Target, ribosomal silencing factor RsfS from Ignavibacteriota: MAVTVKKPRTVKGFATLCAQLAAEKLAENIQILDLTKIESAPADYFVICTCQSDTQVRAVAGIVEQGGKEAGSGIPRSEGWDSQWIIIDFFDVVVHIMHHEARDFYKLEKMWSDAEFSILNENSNVVPLKAPTKNSKKSVEIVPEKE

Starting antibody Fv, with heavy chain (HC) and light chain (LC) each numbered sequentially: VH: EVQLVQSGPELKKPGASVKVSCKASGYTFRFFFMNWVRQAPGQGLEWMGWIEVGTGKTTYADDFKGRFVFSLDTSVSTAYLQISSLKAEDTAVYYCERVPPIYNWGQGTLVTVSS VL: DIQVTQSPSSLSASVGDRVTITCITSTDKITLLNWYQQKPGKVPKLLISGASNLQPGVPSRFSGSGSGTDFTLTISSLQPEDVATYYCLQMYDGLATFGQGTKVEIK

The predicted pose of the binder on its target:
Amino acid sequence: MAVTVKKPRTVKGFATLCAQLAAEKLAENIQILDLTKIESAPADYFVICTCQSDTQVRAVAGIVEQGGKEAGSGIPRSEGWDSQWIIIDFFDVVVHIMHHEARDFYKLEKMWSDAEFSILNENSNVVPLKAPTKNSKKSVEIVPEKE
Amino acid sequence: EVQLVQSGPELKKPGASVKVSCKASGYTFRFFFMNWVRQAPGQGLEWMGWIEVGTGKTTYADDFKGRFVFSLDTSVSTAYLQISSLKAEDTAVYYCERVPPIYNWGQGTLVTVSS
Amino acid sequence: DIQVTQSPSSLSASVGDRVTITCITSTDKITLLNWYQQKPGKVPKLLISGASNLQPGVPSRFSGSGSGTDFTLTISSLQPEDVATYYCLQMYDGLATFGQGTKVEIK
Repeated sequence: MAVTVKKPRTVKGFATLCAQLAAEKLAENIQILDLTKIESAPADYFVICTCQSDTQVRAVAGIVEQGGKEAGSGIPRSEGWDSQWIIIDFFDVVVHIMHHEARDFYKLEKMWSDAEFSILNENSNVVPLKAPTKNSKKSVEIVPEKE
Repeated sequence: EVQLVQSGPELKKPGASVKVSCKASGYTFRFFFMNWVRQAPGQGLEWMGWIEVGTGKTTYADDFKGRFVFSLDTSVSTAYLQISSLKAEDTAVYYCERVPPIYNWGQGTLVTVSS
Repeated sequence: DIQVTQSPSSLSASVGDRVTITCITSTDKITLLNWYQQKPGKVPKLLISGASNLQPGVPSRFSGSGSGTDFTLTISSLQPEDVATYYCLQMYDGLATFGQGTKVEIK
């Protein structure tokens, strides 16, 4: 049975829907990153989730893409359907579906550690995980450190 | 369509500096990582390191700590490799590679260091 | 830095032969391993990501397998257009290292 979804009223609500859709296909370690206080961020929200197999990565991406379209997002940009990391770009919300090996290596949430982090609880409600930090310099050209 | 277009070949003398550019198009530049890879004539591929485009954080392989500097200009979606105090052994083709989720290579930039 | 051992350094085989190239990683911890092909005079091209994910446009005779420390690239039936140098790339703990490469030639 296809998931029937209501159109969210807010961008945060849409990000929450994407997280809930990923959870329906048993994605793990689902995090919602609020980037709205980070200047020059590429989106308002990221949703990052973990899958245990390449097949699950594709299944989660499929339900998220279909559910987002049903909720009125239009056609997203997507990449990586033949890899361990699929990105579904709904413009204001970007969903990252990652094989656990890719999640562990790239540590995408650490890259955006200044975001406000939330998770889904057992009732599929959004609860805070961590408050954002003040690091607006991530959006500018940075001279690499030498070690 | 994703494209990585690198700057043209460079001929330099020992002790000079060079800056190779890698202009990205067709994707959201700030989501991803940019690898830099070296290939000396007749040799294999060497991973030099990467830059996290979203943060500007750099990681260098041990052999490339010091004279090699990665940088970004996000306003023009361009990554840079700067090599200072050039040596003859720096003669190589330098590639940028976008990773992940789709792996795309620049066409390579030949840097020749000759007295 | 991490280390990876790729073998053999070169091989010569007949059209239709099964070819296997091996990379041994420096750790049995979680690692990503990619395989690249570089034909003479060309830019490298990703064949396999994450040990086994065949990339778009790559012929199905190519496959990757392995886990832990032992990873293989297999060409099930070698073709003339497969003449190239093949590299693995081990990615672990924020660092990466190419294998030394395997030059594949036709007898």

All structures and binding effects described here were computed rather than measured.

## Round 1: HC R30K, F31L

With R30K and F31L in HC CDR1, the predicted grip on the target tightened. Lys30 kept arginine's hydrogen bond to the backbone of target Ser40, while its packing shifted to Pro42. Leu31 covered the same hydrophobic patch as phenylalanine (target Pro42, Phe46 and Val94) and also reached Asp89. HC Thr28 gained a hydrogen bond to Asp89, HC Thr55 met target Trp112, and HC Pro101 lost its bond to target Ser83. The smaller side chains may have seated the loop better, and both were carried forward.

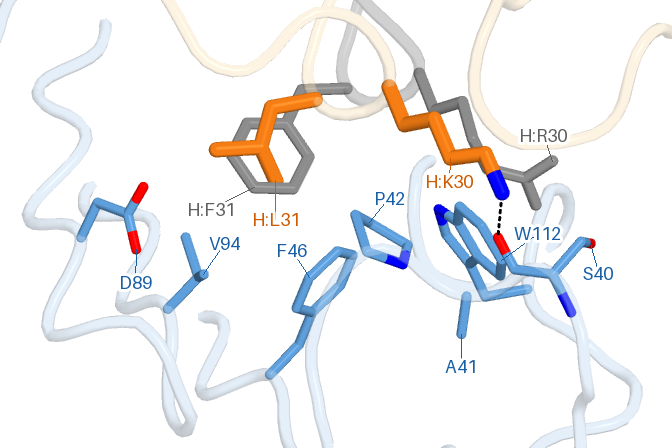
HC R30K and F31L near target Ser40, Pro42, Phe46 and Val94, with old side chains gray, new ones orange and target residues blue. In every panel, a dashed line is a polar contact in that particular model; the text goes by what most predictions agree on, which may be fewer bonds.

## Round 2: HC F32P, P100I, I102L

F32P in HC CDR1, with P100I and I102L in CDR3, was predicted to reduce affinity sharply and was dropped. Pro32 traded phenylalanine's contacts with target Glu79 and Ile87 for Trp85 and Leu108. Ile100 held target Trp85 but lost Tyr106, and Leu102 made no lasting contact. HC Lys30 lost its hydrogen bond, and HC Leu31 left target Pro42 and Phe46. Proline restricts the backbone and may have distorted CDR1, though it was not tested alone.

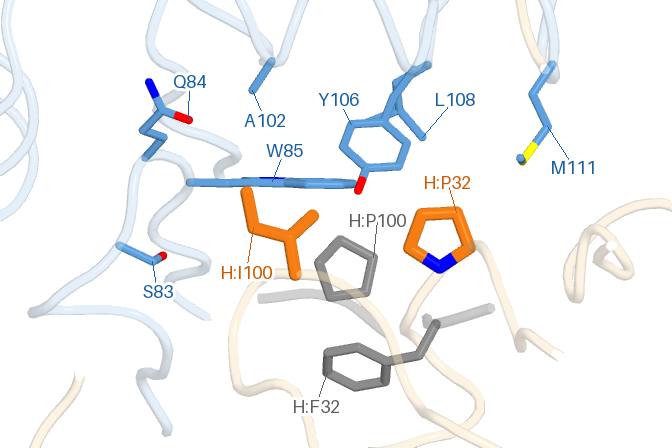
HC F32P and P100I near target Trp85, Tyr106 and Leu108.

## Round 3: HC Y27H, T28S

For Y27H and T28S in HC CDR1, predicted affinity declined from the running best. His27 packed against target Arg77, which tyrosine had only grazed. However, Thr28 had hydrogen-bonded to both Arg77 and Asp89 of the target, and Ser28 kept only Asp89. HC Phe32 also left target Ile87, and HC Pro101 left Trp85. These losses probably outweighed the gain, and neither edit was kept.

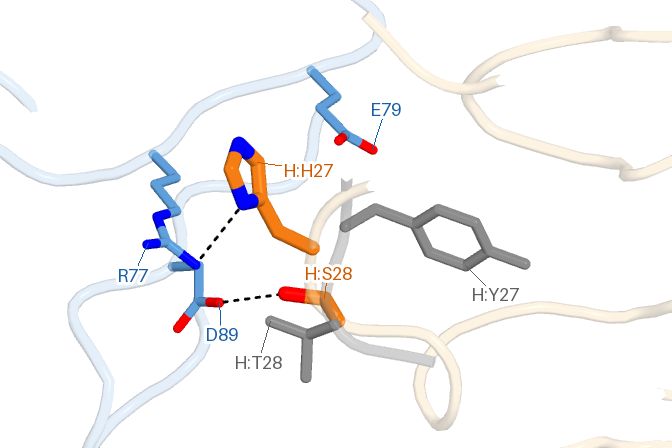
HC Y27H and T28S near target Arg77, Glu79 and Asp89.

## Round 4: HC E52H

With E52H in HC CDR2, predicted binding went up. Glutamate had packed only on target Met111, whereas histidine reached Trp112 too. A largely neutral ring plausibly suits these hydrophobic helix residues better than a carboxylate. HC Lys57 also gained packing on Met111 and hydrogen bonds to the backbone of target Lys110 and Met111. Although HC Thr28 and Leu31 lost target Asp89, this design became the running best.

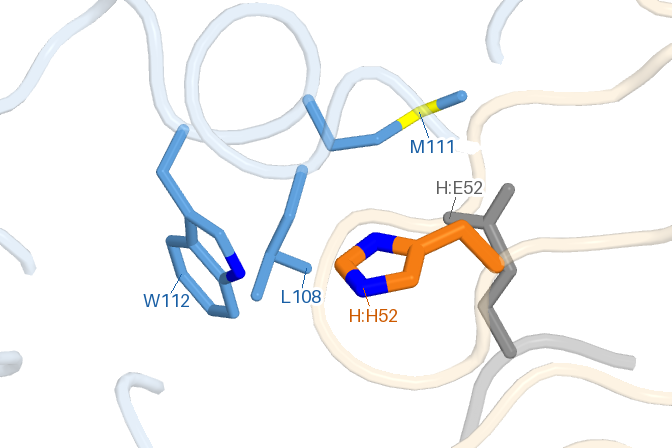
HC E52H near target Leu108, Met111 and Trp112.

## Round 5: LC G94Q

G94Q in LC CDR3 left predicted binding about level with the running best. Glycine had only brushed target Phe105, while glutamine packed against Lys107. HC Ile102 meanwhile lost target Glu79. Contact with a flexible lysine may be worth little, and the edit was not kept.

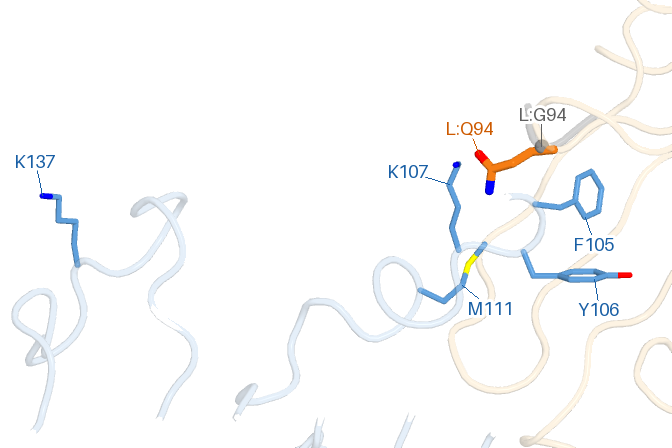
LC G94Q near target Phe105, Tyr106 and Lys107.

## Round 6: LC L32I, N53T

With L32I in LC CDR1 and N53T in CDR2, the modelled grip neither tightened nor loosened appreciably. Ile32 retained leucine's packing on target Glu101 and Phe105 but lost Tyr106. Thr53 preserved asparagine's hydrogen bond to target Asp54. Both conservative edits apparently did much the same job as the originals, and neither was retained.

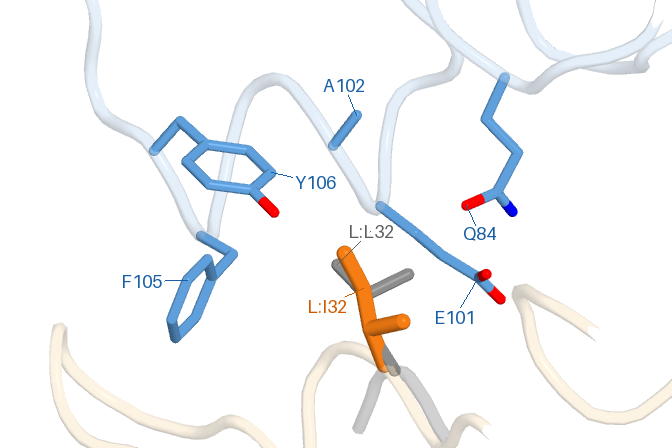
LC L32I near target Glu101, Phe105 and Tyr106.

## Round 7: LC I30R

I30R in LC CDR1 was predicted to be roughly affinity-neutral. Isoleucine had no stable target contact in the running best, whereas arginine formed a salt bridge with target Asp104. At the interface edge, water competes for both charges, which may explain the lack of benefit. Ile30 stayed.

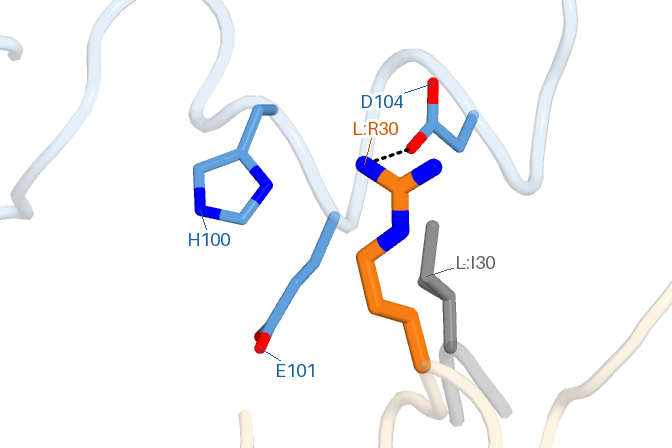
LC I30R near target Glu101 and Asp104.

## Round 8: LC N53T

For LC N53T alone, predicted affinity showed no real departure from the running best. Threonine's hydroxyl could stand in for asparagine's amide, and the hydrogen bond to target Asp54 survived. Either small polar residue seemed adequate, and Asn53 remained.

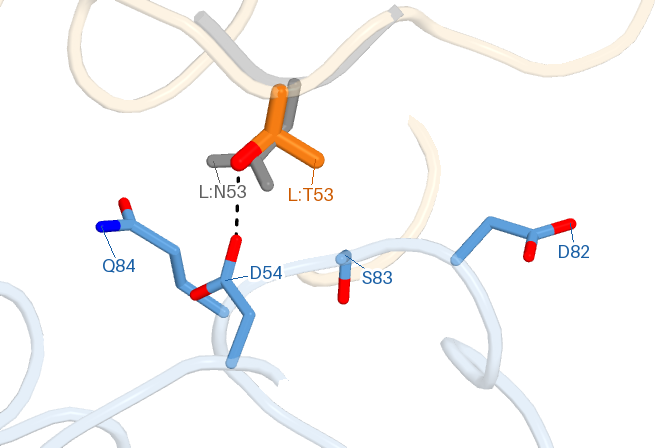
LC N53T near target Asp54, Asp82 and Gln84.

## Round 9: HC P100L, LC L32I, G94Q

When HC P100L was combined with LC L32I and G94Q, predicted binding stayed about the same. HC Leu100 matched proline's packing on target Trp85 and Tyr106, suggesting that proline was not essential there. LC Ile32 again lost Tyr106, while LC Gln94 bonded to that residue's backbone and packed on target Lys107. HC Val99 gained Tyr106, but HC Pro101 and Ile102 each lost a contact. Gains and losses may have cancelled, and nothing was carried forward.

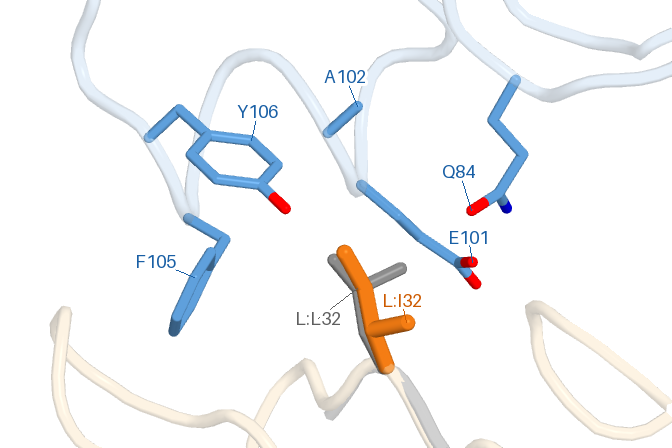
LC L32I near target Glu101, Phe105 and Tyr106.

## Round 10: HC T28K, P101G, Y103N

With T28K in HC CDR1 and P101G and Y103N in CDR3, predicted binding improved on the running best. Thr28 had by then made only glancing contacts. Lys28 formed a salt bridge with target Asp89, hydrogen-bonded to the backbone of Pro42 and Phe91, and packed on Pro42. Gly101 gave up proline's packing on target Glu79, Gly80, Trp85 and Ile87, and Asn103 lost tyrosine's faint contact with target Tyr106. Lysine's long reach and positive charge offer the likeliest explanation, but no variant isolated it. All three edits were kept.

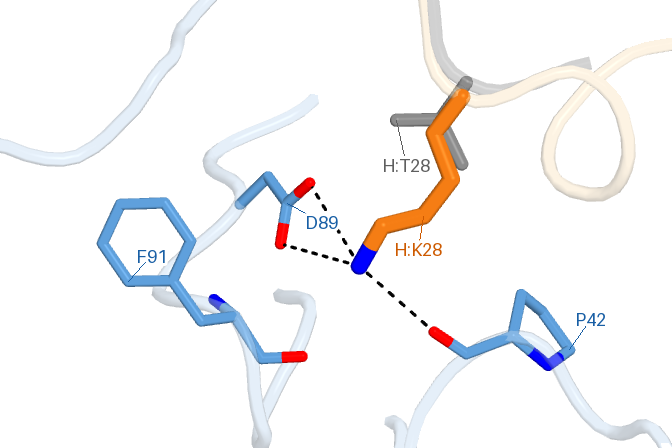
HC T28K near target Pro42, Asp89 and Phe91.

## Round 11: HC W50L, LC T31M

The predicted grip of the HC W50L, LC T31M variant was little changed. In HC CDR2, Leu50 kept tryptophan's contact with target Phe105 but lost Tyr106. LC Met91 picked up Tyr106, perhaps compensating, although LC Leu32 lost Phe105. In LC CDR1, Met31 only skimmed target Glu101, as threonine had. Neither edit was adopted.

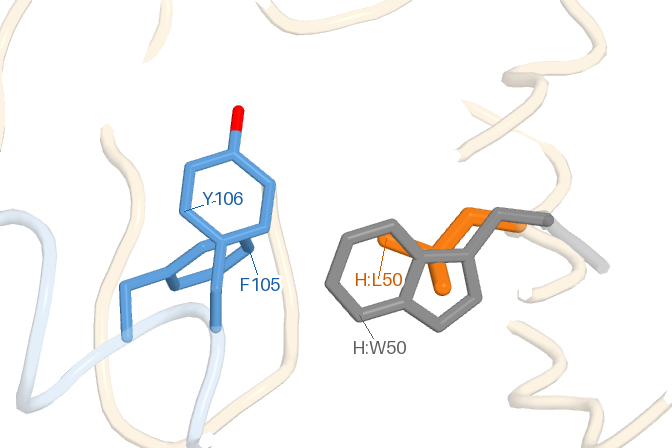
HC W50L near target Phe105 and Tyr106.

## Round 12: HC T55L

T55L in HC CDR2 was predicted to reduce affinity. Leucine added target Met111 to threonine's contact with Trp112, but HC Lys57 lost both its packing on Met111 and its hydrogen bond to the backbone of target Lys110. The bulkier residue may have crowded out a more useful neighbor, so Thr55 stayed.

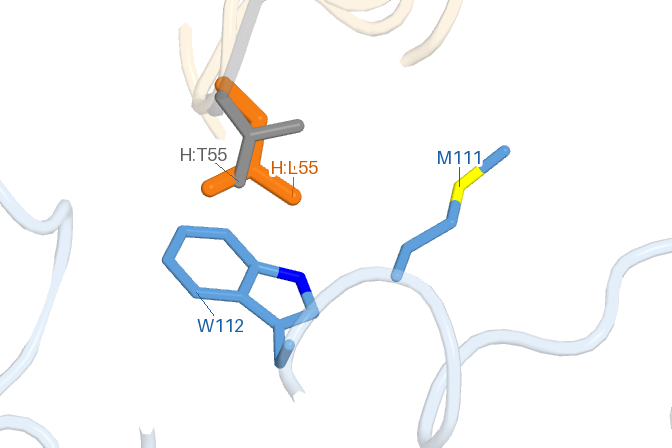
HC T55L near target Met111 and Trp112.

## Round 13: HC R98H, LC L32M, G50T

For HC R98H with LC L32M and G50T, computed affinity fell below the running best. In HC CDR3, the shorter, mostly uncharged His98 lost arginine's salt bridge with target Glu79. LC Met32 held target Glu101 and Phe105 but lost Ala102. In LC CDR2, Thr50 hydrogen-bonded to target Gln84, which glycine had scarcely reached, and packed on Glu101. The broken salt bridge was the most plausible cost, though not isolated. All three were discarded.

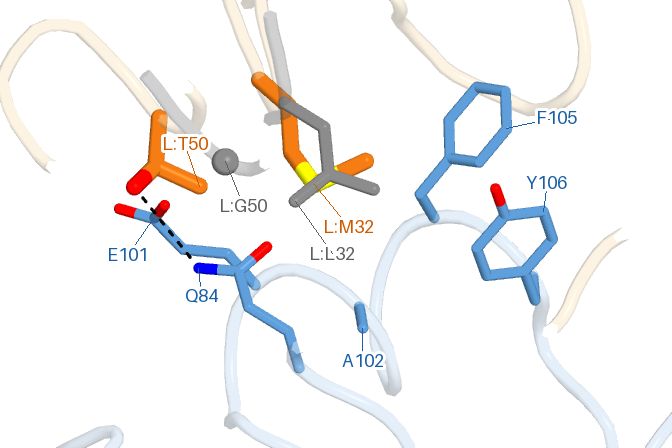
LC L32M and G50T near target Gln84, Glu101, Ala102 and Phe105.

## Round 14: HC K28Y, V99F

With K28Y in HC CDR1 and V99F in CDR3, predicted binding went down. Tyr28 kept lysine's packing and backbone hydrogen bond at target Pro42, but lost the Asp89 salt bridge and the Phe91 bond. Phe99 packed on target Tyr106, which valine had hardly reached. The result fits a preference for positive charge at HC 28, although Phe99 may have contributed. Neither edit was kept.

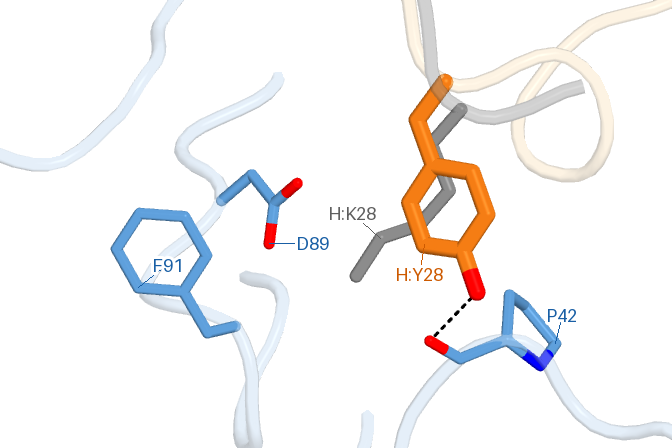
HC K28Y near target Pro42, Asp89 and Phe91.

## Resulting design

The overall best came from round 10 and carried HC T28K, R30K, F31L, E52H, P101G and Y103N. It was predicted to bind far better than the start, with a confidently modelled interface.

Its sequence: VH: EVQLVQSGPELKKPGASVKVSCKASGYKFKLFFMNWVRQAPGQGLEWMGWIHVGTGKTTYADDFKGRFVFSLDTSVSTAYLQISSLKAEDTAVYYCERVPGINNWGQGTLVTVSS VL: DIQVTQSPSSLSASVGDRVTITCITSTDKITLLNWYQQKPGKVPKLLISGASNLQPGVPSRFSGSGSGTDFTLTISSLQPEDVATYYCLQMYDGLATFGQGTKVEIK

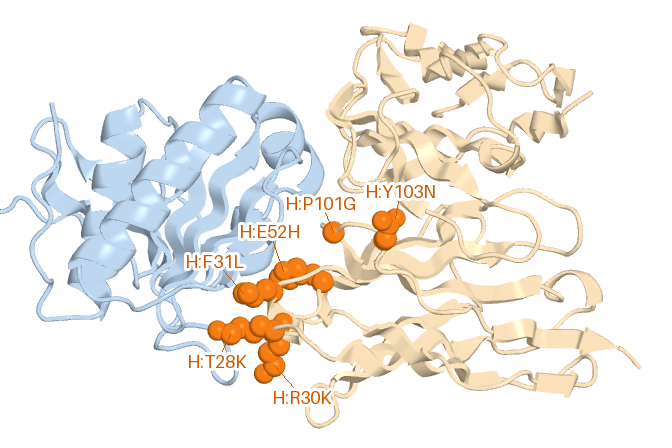
The whole final complex, with the target pale blue, the binder pale orange and side chains that differ from the start as orange spheres.

## What the predictions favor

The predictions favored positive side chains facing two acidic residues on the target's strands: HC Lys28 at Asp89 and HC Arg98 at Glu79. HC Lys30 and Lys57 added hydrogen bonds to the target's backbone at Ser40, Lys110 and Met111.

Hydrophobic contacts carried much of the rest. HC Leu31 covered target Pro42, Phe46 and Val94, HC Phe32 met Ile87, and HC Phe33 and Pro100 met Trp85. HC Phe33 and Trp50, with LC Leu32 and Met91, covered target Phe105 and Tyr106 between them. Beside target Met111 and Trp112, histidine was preferred to glutamate at HC 52, and threonine to leucine at HC 55. A small polar residue at LC 53 sufficed for target Asp54, and new LC contacts brought no clear predicted gain.

The predictions argue against extra bulk at HC 55 and, less certainly because those edits came in groups, against proline at HC 32 or losing the positive charge at HC 28 or 98.